Q: The target is a multi-ubiquitin domain-containing protein from an uncultured archaeon, or possibly one domain of it: MENQNKDKDIKYTVNDKEQETDQKVMTPRAILEKAGIDPTLNYLVQIEGKKQISYKDSPDQNIEMHNNMKFISISTGPTPVS

The starting nanobody, numbered sequentially along its chain, is: QVQLVESGGGLVQAGDSLRVSCAGSGFLVRYFTMGWFRQAPGKEREFVASITYGGSANYADSVRGRFTISRDNAESMMYLQMNSLKPEDTAVYYCAAFLSLDDPSDDPSEYEYWGQGTQVTVSS

Predicted starting complex, target first:
Amino acid sequence: MENQNKDKDIKYTVNDKEQETDQKVMTPRAILEKAGIDPTLNYLVQIEGKKQISYKDSPDQNIEMHNNMKFISISTGPTPVS
Amino acid sequence: QVQLVESGGGLVQAGDSLRVSCAGSGFLVRYFTMGWFRQAPGKEREFVASITYGGSANYADSVRGRFTISRDNAESMMYLQMNSLKPEDTAVYYCAAFLSLDDPSDDPSEYEYWGQGTQVTVSS
């Protein structure tokens, strides 16, 4: 683990929090799961400049990952009792 | 879920000022354009004002120069300062939001999230 080639990791954000992956392709479900977000209660949106790409209806679509991608999650399910 | 709750409505006299507030709860309201719409009895809901995260604001002509929209992103609040109120400003005022970084849209069909509304009544 300490010997990973850091230059090969792809860096992106989910909800403004830093993430990294060594996978060139991920699904919205996997991106949410890796960020600790329940994909049955949230969907992923990609922020790309002025555009928003919603994955609400395509949680298993392949996304080609590259540096500086930005994602947010939007809740669709009941909020757990806090 | 993103939730929006308005407050600050009430009964005032023509010429008075009033500030209504919208409290956002949920994550990342800063990715949202926020807006105010209003609806008087028997009328269609109409655009009042909107503001982007960066502070770019849009106003309906009927309120331009009298109303000021602002937001406090750290507190997840949006405000509408209403000066020189007229009886025709009487309506239920709704806070609304949609996911957009730079579009201060005046089109209610763009707005995904809506509050319950707060009543503003301006007597003559």

A: Every structure and binding outcome here is computed rather than measured.

Q: The first round mutates the binder's tyrosine 31 to arginine, aspartate 102 to glutamine and tyrosine 113 to phenylalanine. Does this outperform the starting design?

A: No, it is predicted to underperform. In the parent, CDR1's Tyr31 hydrogen-bonds to target Asp16 and lies against Ile47, Lys70 and Ile72. In CDR3, Asp102 forms a salt bridge with target Lys50, and Tyr113 grazes Tyr43 and Ile74. The variant cannot be placed reliably; losing the ring or the salt bridge could be responsible.

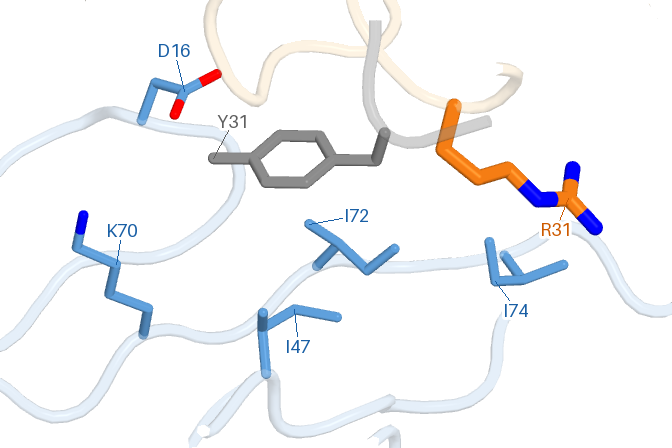
Tyrosine 31 to arginine near target Asp16, Ile47, Lys70 and Ile72, with the old side chain gray, the new orange and target residues blue. The close-ups each come from a single predicted structure, whose polar contacts are dashed; the text goes by what most predictions agree on, which may be fewer bonds.

Q: Do leucine 28 to isoleucine and leucine 99 to phenylalanine improve, impair or maintain binding?

A: They likely impair it. CDR1's Leu28 rests against target Asn15 and Ile72, and CDR3's Leu99 against Val45 and Gln52. Both replacements stay hydrophobic, so shape may be the problem, but no dependable binding arrangement emerges to show it.

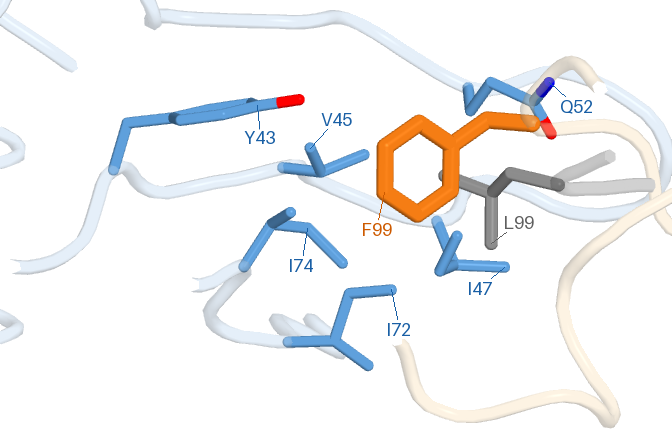
Leucine 99 to phenylalanine, with target Val45, Gln52 and Ile74.

Q: What happens to affinity with leucine 28 to tyrosine, leucine 99 to tyrosine and serine 100 to arginine?

A: Predicted affinity falls. Both contacting leucines become larger rings, and Ser100, which only brushes target Gln52, becomes long and charged. The variant's position is uncertain, and no single mutation can be blamed.

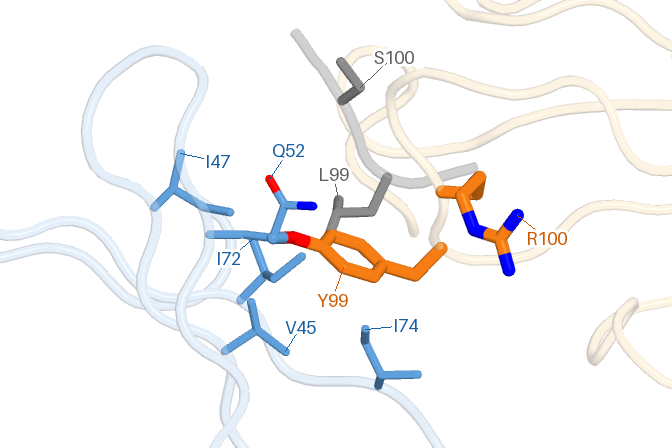
Leucine 99 to tyrosine and serine 100 to arginine, with target Val45, Gln52 and Ile74.

Q: Does tyrosine 113 to glutamate, alone, beat the parent?

A: No, it is expected to bind less well, and its docking becomes unreliable. Tyr113's faint contact with target Tyr43 and Ile74 hardly explains that. Perhaps the ring supports CDR3, or a charge is unwelcome beside those largely nonpolar residues.

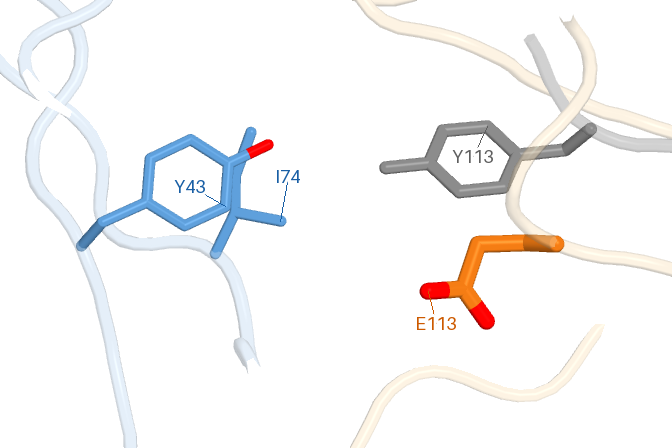
Tyrosine 113 to glutamate, with target Tyr43 and Ile74.

Q: What is your estimate for leucine 28 to asparagine, phenylalanine 98 to isoleucine and leucine 99 to phenylalanine?

A: They likely impair binding. Asparagine puts a polar group where Leu28 meets target Ile72, and the side chain against Val45 grows. The binder's Phe98 has no consistent target contact, though it may shape CDR3. Without a trustworthy complex, these effects stay entangled.

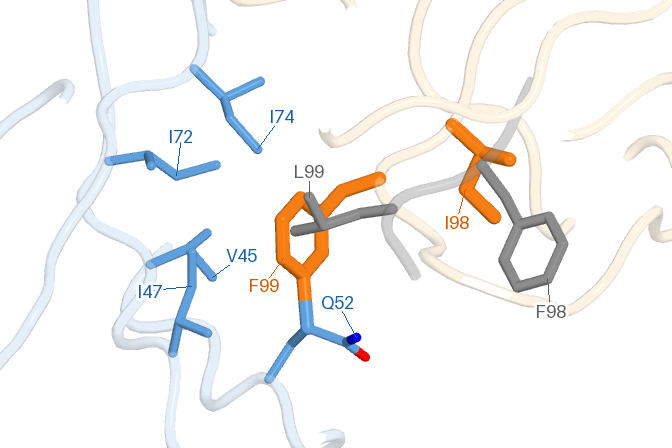
Leucine 99 to phenylalanine and phenylalanine 98 to isoleucine, with target Val45, Gln52 and Ile74.

Q: How does affinity respond to tyrosine 31 to histidine with tyrosine 113 to methionine?

A: It falls in the prediction, which finds no clear placement. Histidine is smaller and more polar than tyrosine, and may not cover target Ile47 and Ile72 while reaching Asp16. Losing the Tyr113 ring could also contribute.

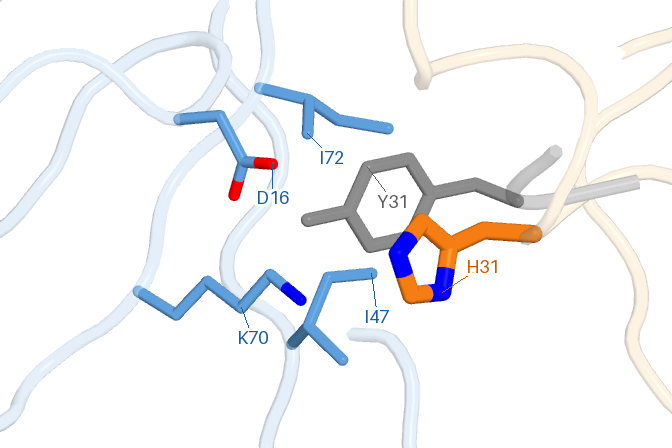
Tyrosine 31 to histidine, with target Asp16, Ile47, Lys70 and Ile72.

Q: Is the parent outperformed by leucine 28 to serine, tyrosine 31 to lysine and leucine 99 to tyrosine?

A: No, predicted binding is weaker and the geometry unresolved. Serine and lysine remove much of CDR1's nonpolar cover for target Ile72, and lysine brings positive charge near target Lys70. Either could hurt, so Tyr99's own effect is unknown.

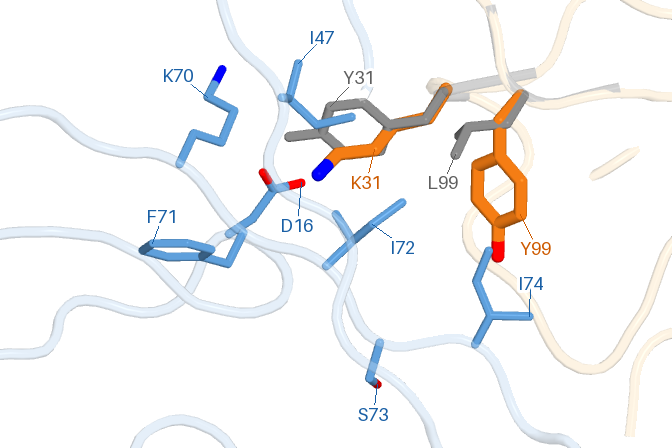
Leucine 99 to tyrosine and tyrosine 31 to lysine, overlaid on the parent's pose, with target Asp16, Lys70 and Ile72.

Q: Would arginine 30 to phenylalanine and leucine 99 to glutamate help, hurt or change nothing?

A: They likely hurt. CDR1's Arg30 forms a salt bridge with target Asp16, which phenylalanine cannot do, and glutamate puts a charge where leucine meets Val45. The variant has no convincing fit, leaving the cause open.

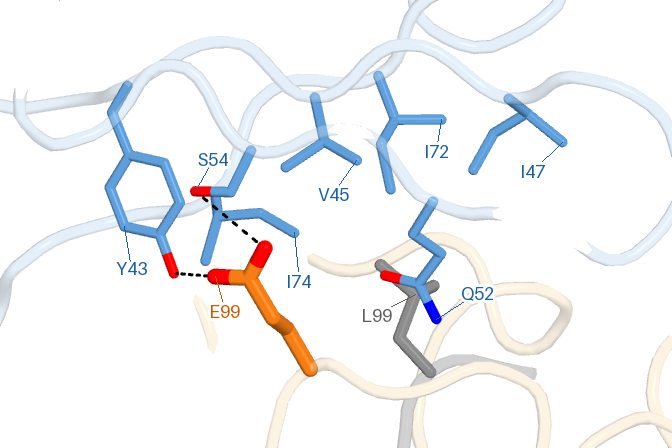
Leucine 99 to glutamate, with target Val45, Gln52 and Ile74.

Q: Where does affinity go with arginine 30 to glycine, tyrosine 31 to leucine and aspartate 102 to glutamate?

A: Computed affinity drops. Neither glycine nor leucine can keep the side-chain bonds to target Asp16, and glutamate lengthens the partner of target Lys50. Again the binder's placement is doubtful. Every Tyr31 replacement so far accompanies a loss, though always alongside other mutations.

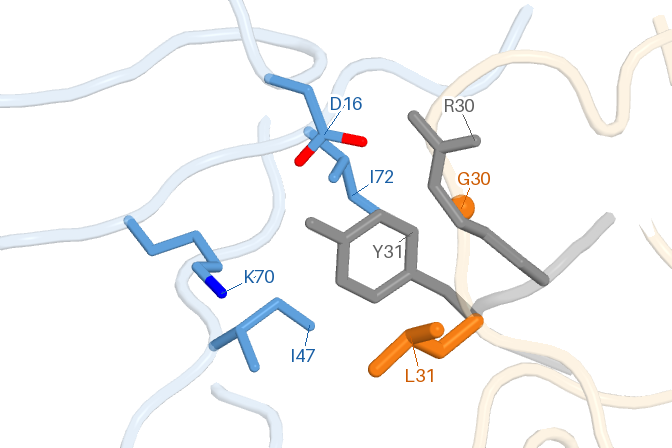
Tyrosine 31 to leucine and arginine 30 to glycine, overlaid on the parent's pose, with target Asp16, Ile47 and Ile72.

Q: Do arginine 30 to alanine and leucine 99 to tyrosine outperform the parent?

A: Yes, they are predicted to, and this becomes the parent. The binder shifts on the target. Ala30 gives up the Asp16 salt bridge, while Tyr99 trades Val45 for Ile74 and both touches and hydrogen-bonds to Gln52. The binder's Phe27 now settles against target Asn15, Asp16 and Ile72.

Binder Gln1 and Tyr31 lose their hydrogen bonds to target Ser75 and Asp16, respectively, and Leu28 leaves Asn15. Aromatic packing seems to compensate. Tyr99 also appears in earlier losing variants, so its value probably depends on the accompanying mutations.

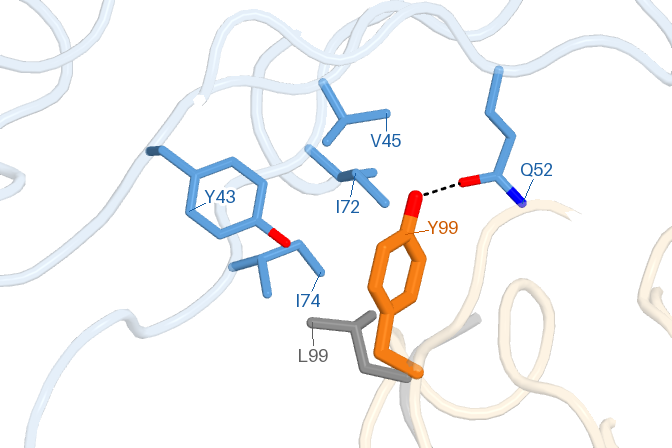
Leucine 99 to tyrosine, with the old binder overlaid on the new pose, beside target Val45, Gln52 and Ile74.

Q: What do you expect from phenylalanine 32 to methionine, serine 56 to aspartate and leucine 101 to threonine?

A: Binding likely improves by a large margin, and all three carry forward. The contacts explain little. Position 32 in CDR1 loses a faint touch on target Ile74, position 56 in CDR2 has no steady contact either way, and CDR3's Thr101 meets Gln52 as leucine does. Binder Leu28 moves from target Ile72 to Ile74. The loops may sit better, but no mutation can be singled out.

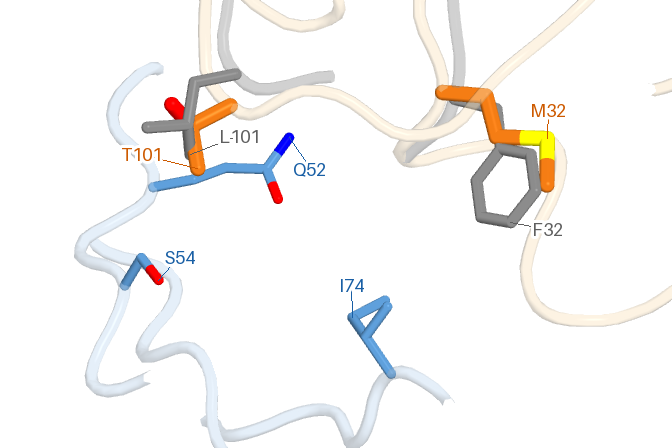
Leucine 101 to threonine and phenylalanine 32 to methionine, with target Gln52, Ser54 and Ile74.

Q: What does phenylalanine 27 to glutamine do to affinity?

A: Modelled affinity falls. Phe27 covers target Asn15, Asp16 and Ile72, whereas glutamine only skims Asn15, and binder Leu28 slips from Ile74 back to Ile72. This lone mutation suggests that a broad nonpolar ring suits the spot better than a flexible amide, despite the polar neighbors.

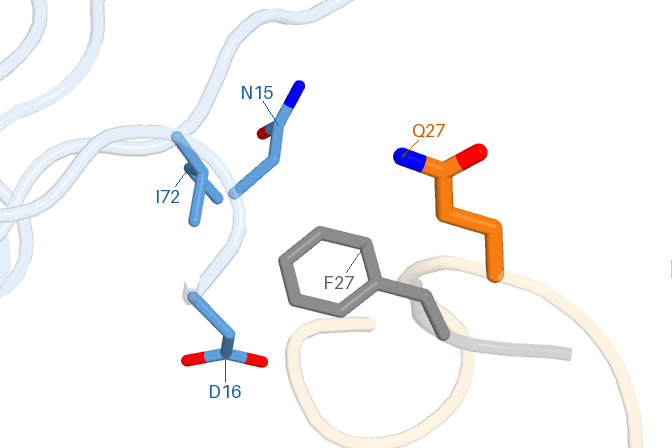
Phenylalanine 27 to glutamine, with target Asn15, Asp16 and Ile72.

Q: Does leucine 28 to tryptophan outperform the parent?

A: Yes, it is predicted to bind better and becomes the parent. Leucine's contact with target Ile74 gives way to a hydrogen bond with the backbone of Ser73, in a target strand. Tryptophan's ring NH is a donor that leucine lacks, which plausibly explains the gain.

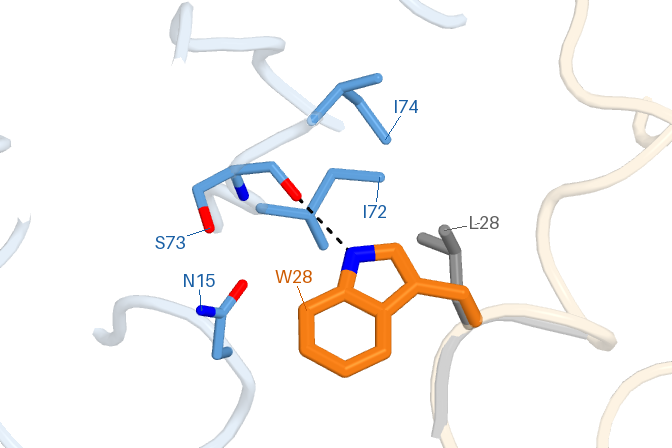
Leucine 28 to tryptophan, with target Ile72, Ser73 and Ile74.

Q: How would you rate phenylalanine 27 to asparagine, tyrosine 53 to asparagine and glycine 54 to lysine?

A: They likely impair binding severely, leaving no credible arrangement. In the parent, CDR2's Tyr53 lies against target Ile47, Lys50 and Gln52 and hydrogen-bonds to the Gly49 backbone. Asparagine probably cannot replace that ring or Phe27, and the new lysine may repel target Lys50. Their shares cannot be separated.

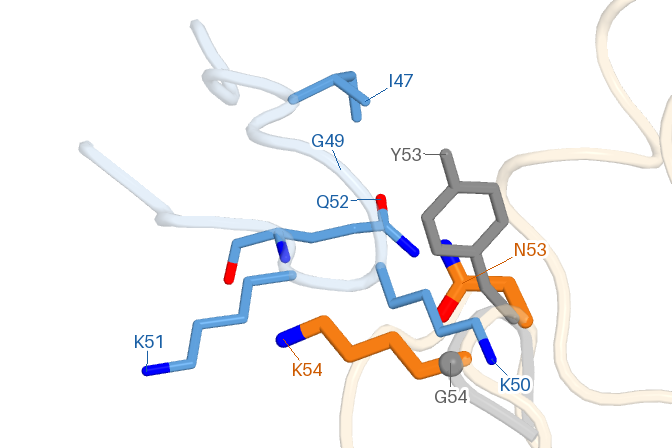
Tyrosine 53 to asparagine and glycine 54 to lysine, overlaid on the parent's pose, with target Ile47, Gly49, Lys50 and Gln52.

Q: What happens to affinity with glycine 54 to isoleucine and serine 100 to glycine?

A: Predicted affinity falls sharply, and the binder has no assured position. Gly54 and Ser100 only graze target Lys50 and Gln52, respectively, so lost contacts explain little. Isoleucine may crowd or strain CDR2, or glycine may loosen CDR3.

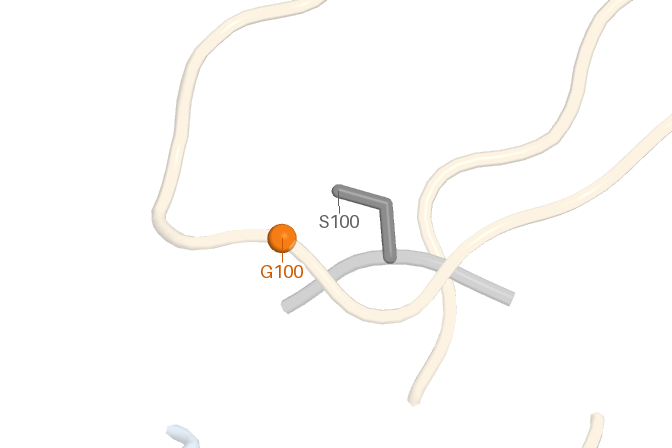
Serine 100 to glycine, with no target residue near enough to draw.

Q: Does tryptophan 28 to threonine outperform the parent?

A: No, it is expected to do far worse. Threonine touches target Ile74, and binder Tyr99 gains contact with Val45, but the Ser73 backbone hydrogen bond disappears. Threonine is probably too short to reach it. Leucine also lacks that bond, so the steep drop may reflect lost bulk as well.

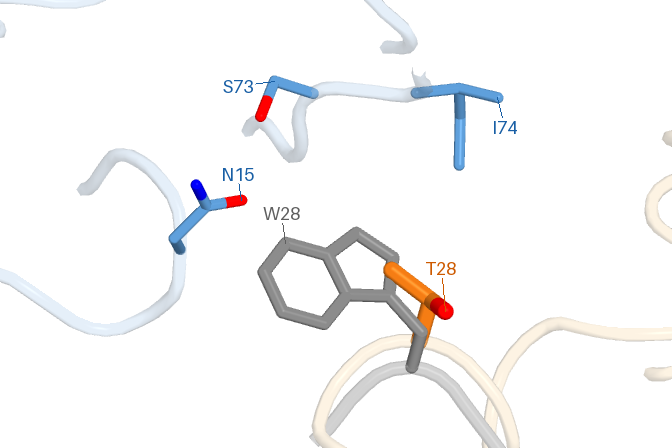
Tryptophan 28 to threonine, with target Asn15, Ser73 and Ile74.

Q: Which design is best overall?

A: The parent carrying Trp28, Ala30, Met32, Asp56, Tyr99 and Thr101. It is predicted to bind far better than the starting design, with moderate confidence in its interface: QVQLVESGGGLVQAGDSLRVSCAGSGFWVAYMTMGWFRQAPGKEREFVASITYGGDANYADSVRGRFTISRDNAESMMYLQMNSLKPEDTAVYYCAAFYSTDDPSDDPSEYEYWGQGTQVTVSS

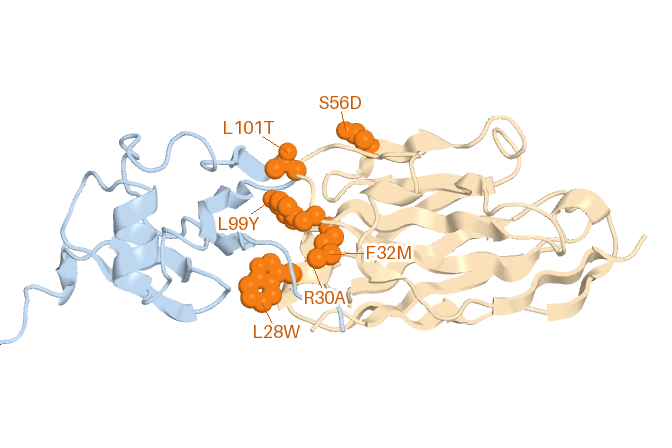
The final complex, with the target pale blue, the binder pale orange and side chains that differ from the start as orange spheres.

Q: What does this target want from a binder?

A: The predictions favor aromatic side chains that cover its strands and adjoining loops, often adding a hydrogen bond. Single mutations support Phe27 against target Asn15, Asp16 and Ile72, and Trp28 bonding to the Ser73 backbone.

Three binder tyrosines, never changed alone, carry most of the rest. Tyr31 covers target Ile47, Lys70 and Ile72, hydrogen-bonding to Lys70 and, through its own backbone, to Gln52. Tyr53 spans target Ile47, Lys50 and Gln52 and bonds to the Gly49 backbone. Tyr99 meets target Ile74 and bonds to Gln52, which Thr101 also touches. The starting salt bridges appear dispensable in this arrangement.

The predictions disfavor smaller polar replacements at binder positions 27 and 28 and, in the starting design, glutamate at 113. More tentatively, they argue against replacing Tyr31, Tyr53 or Ser100, or enlarging Gly54.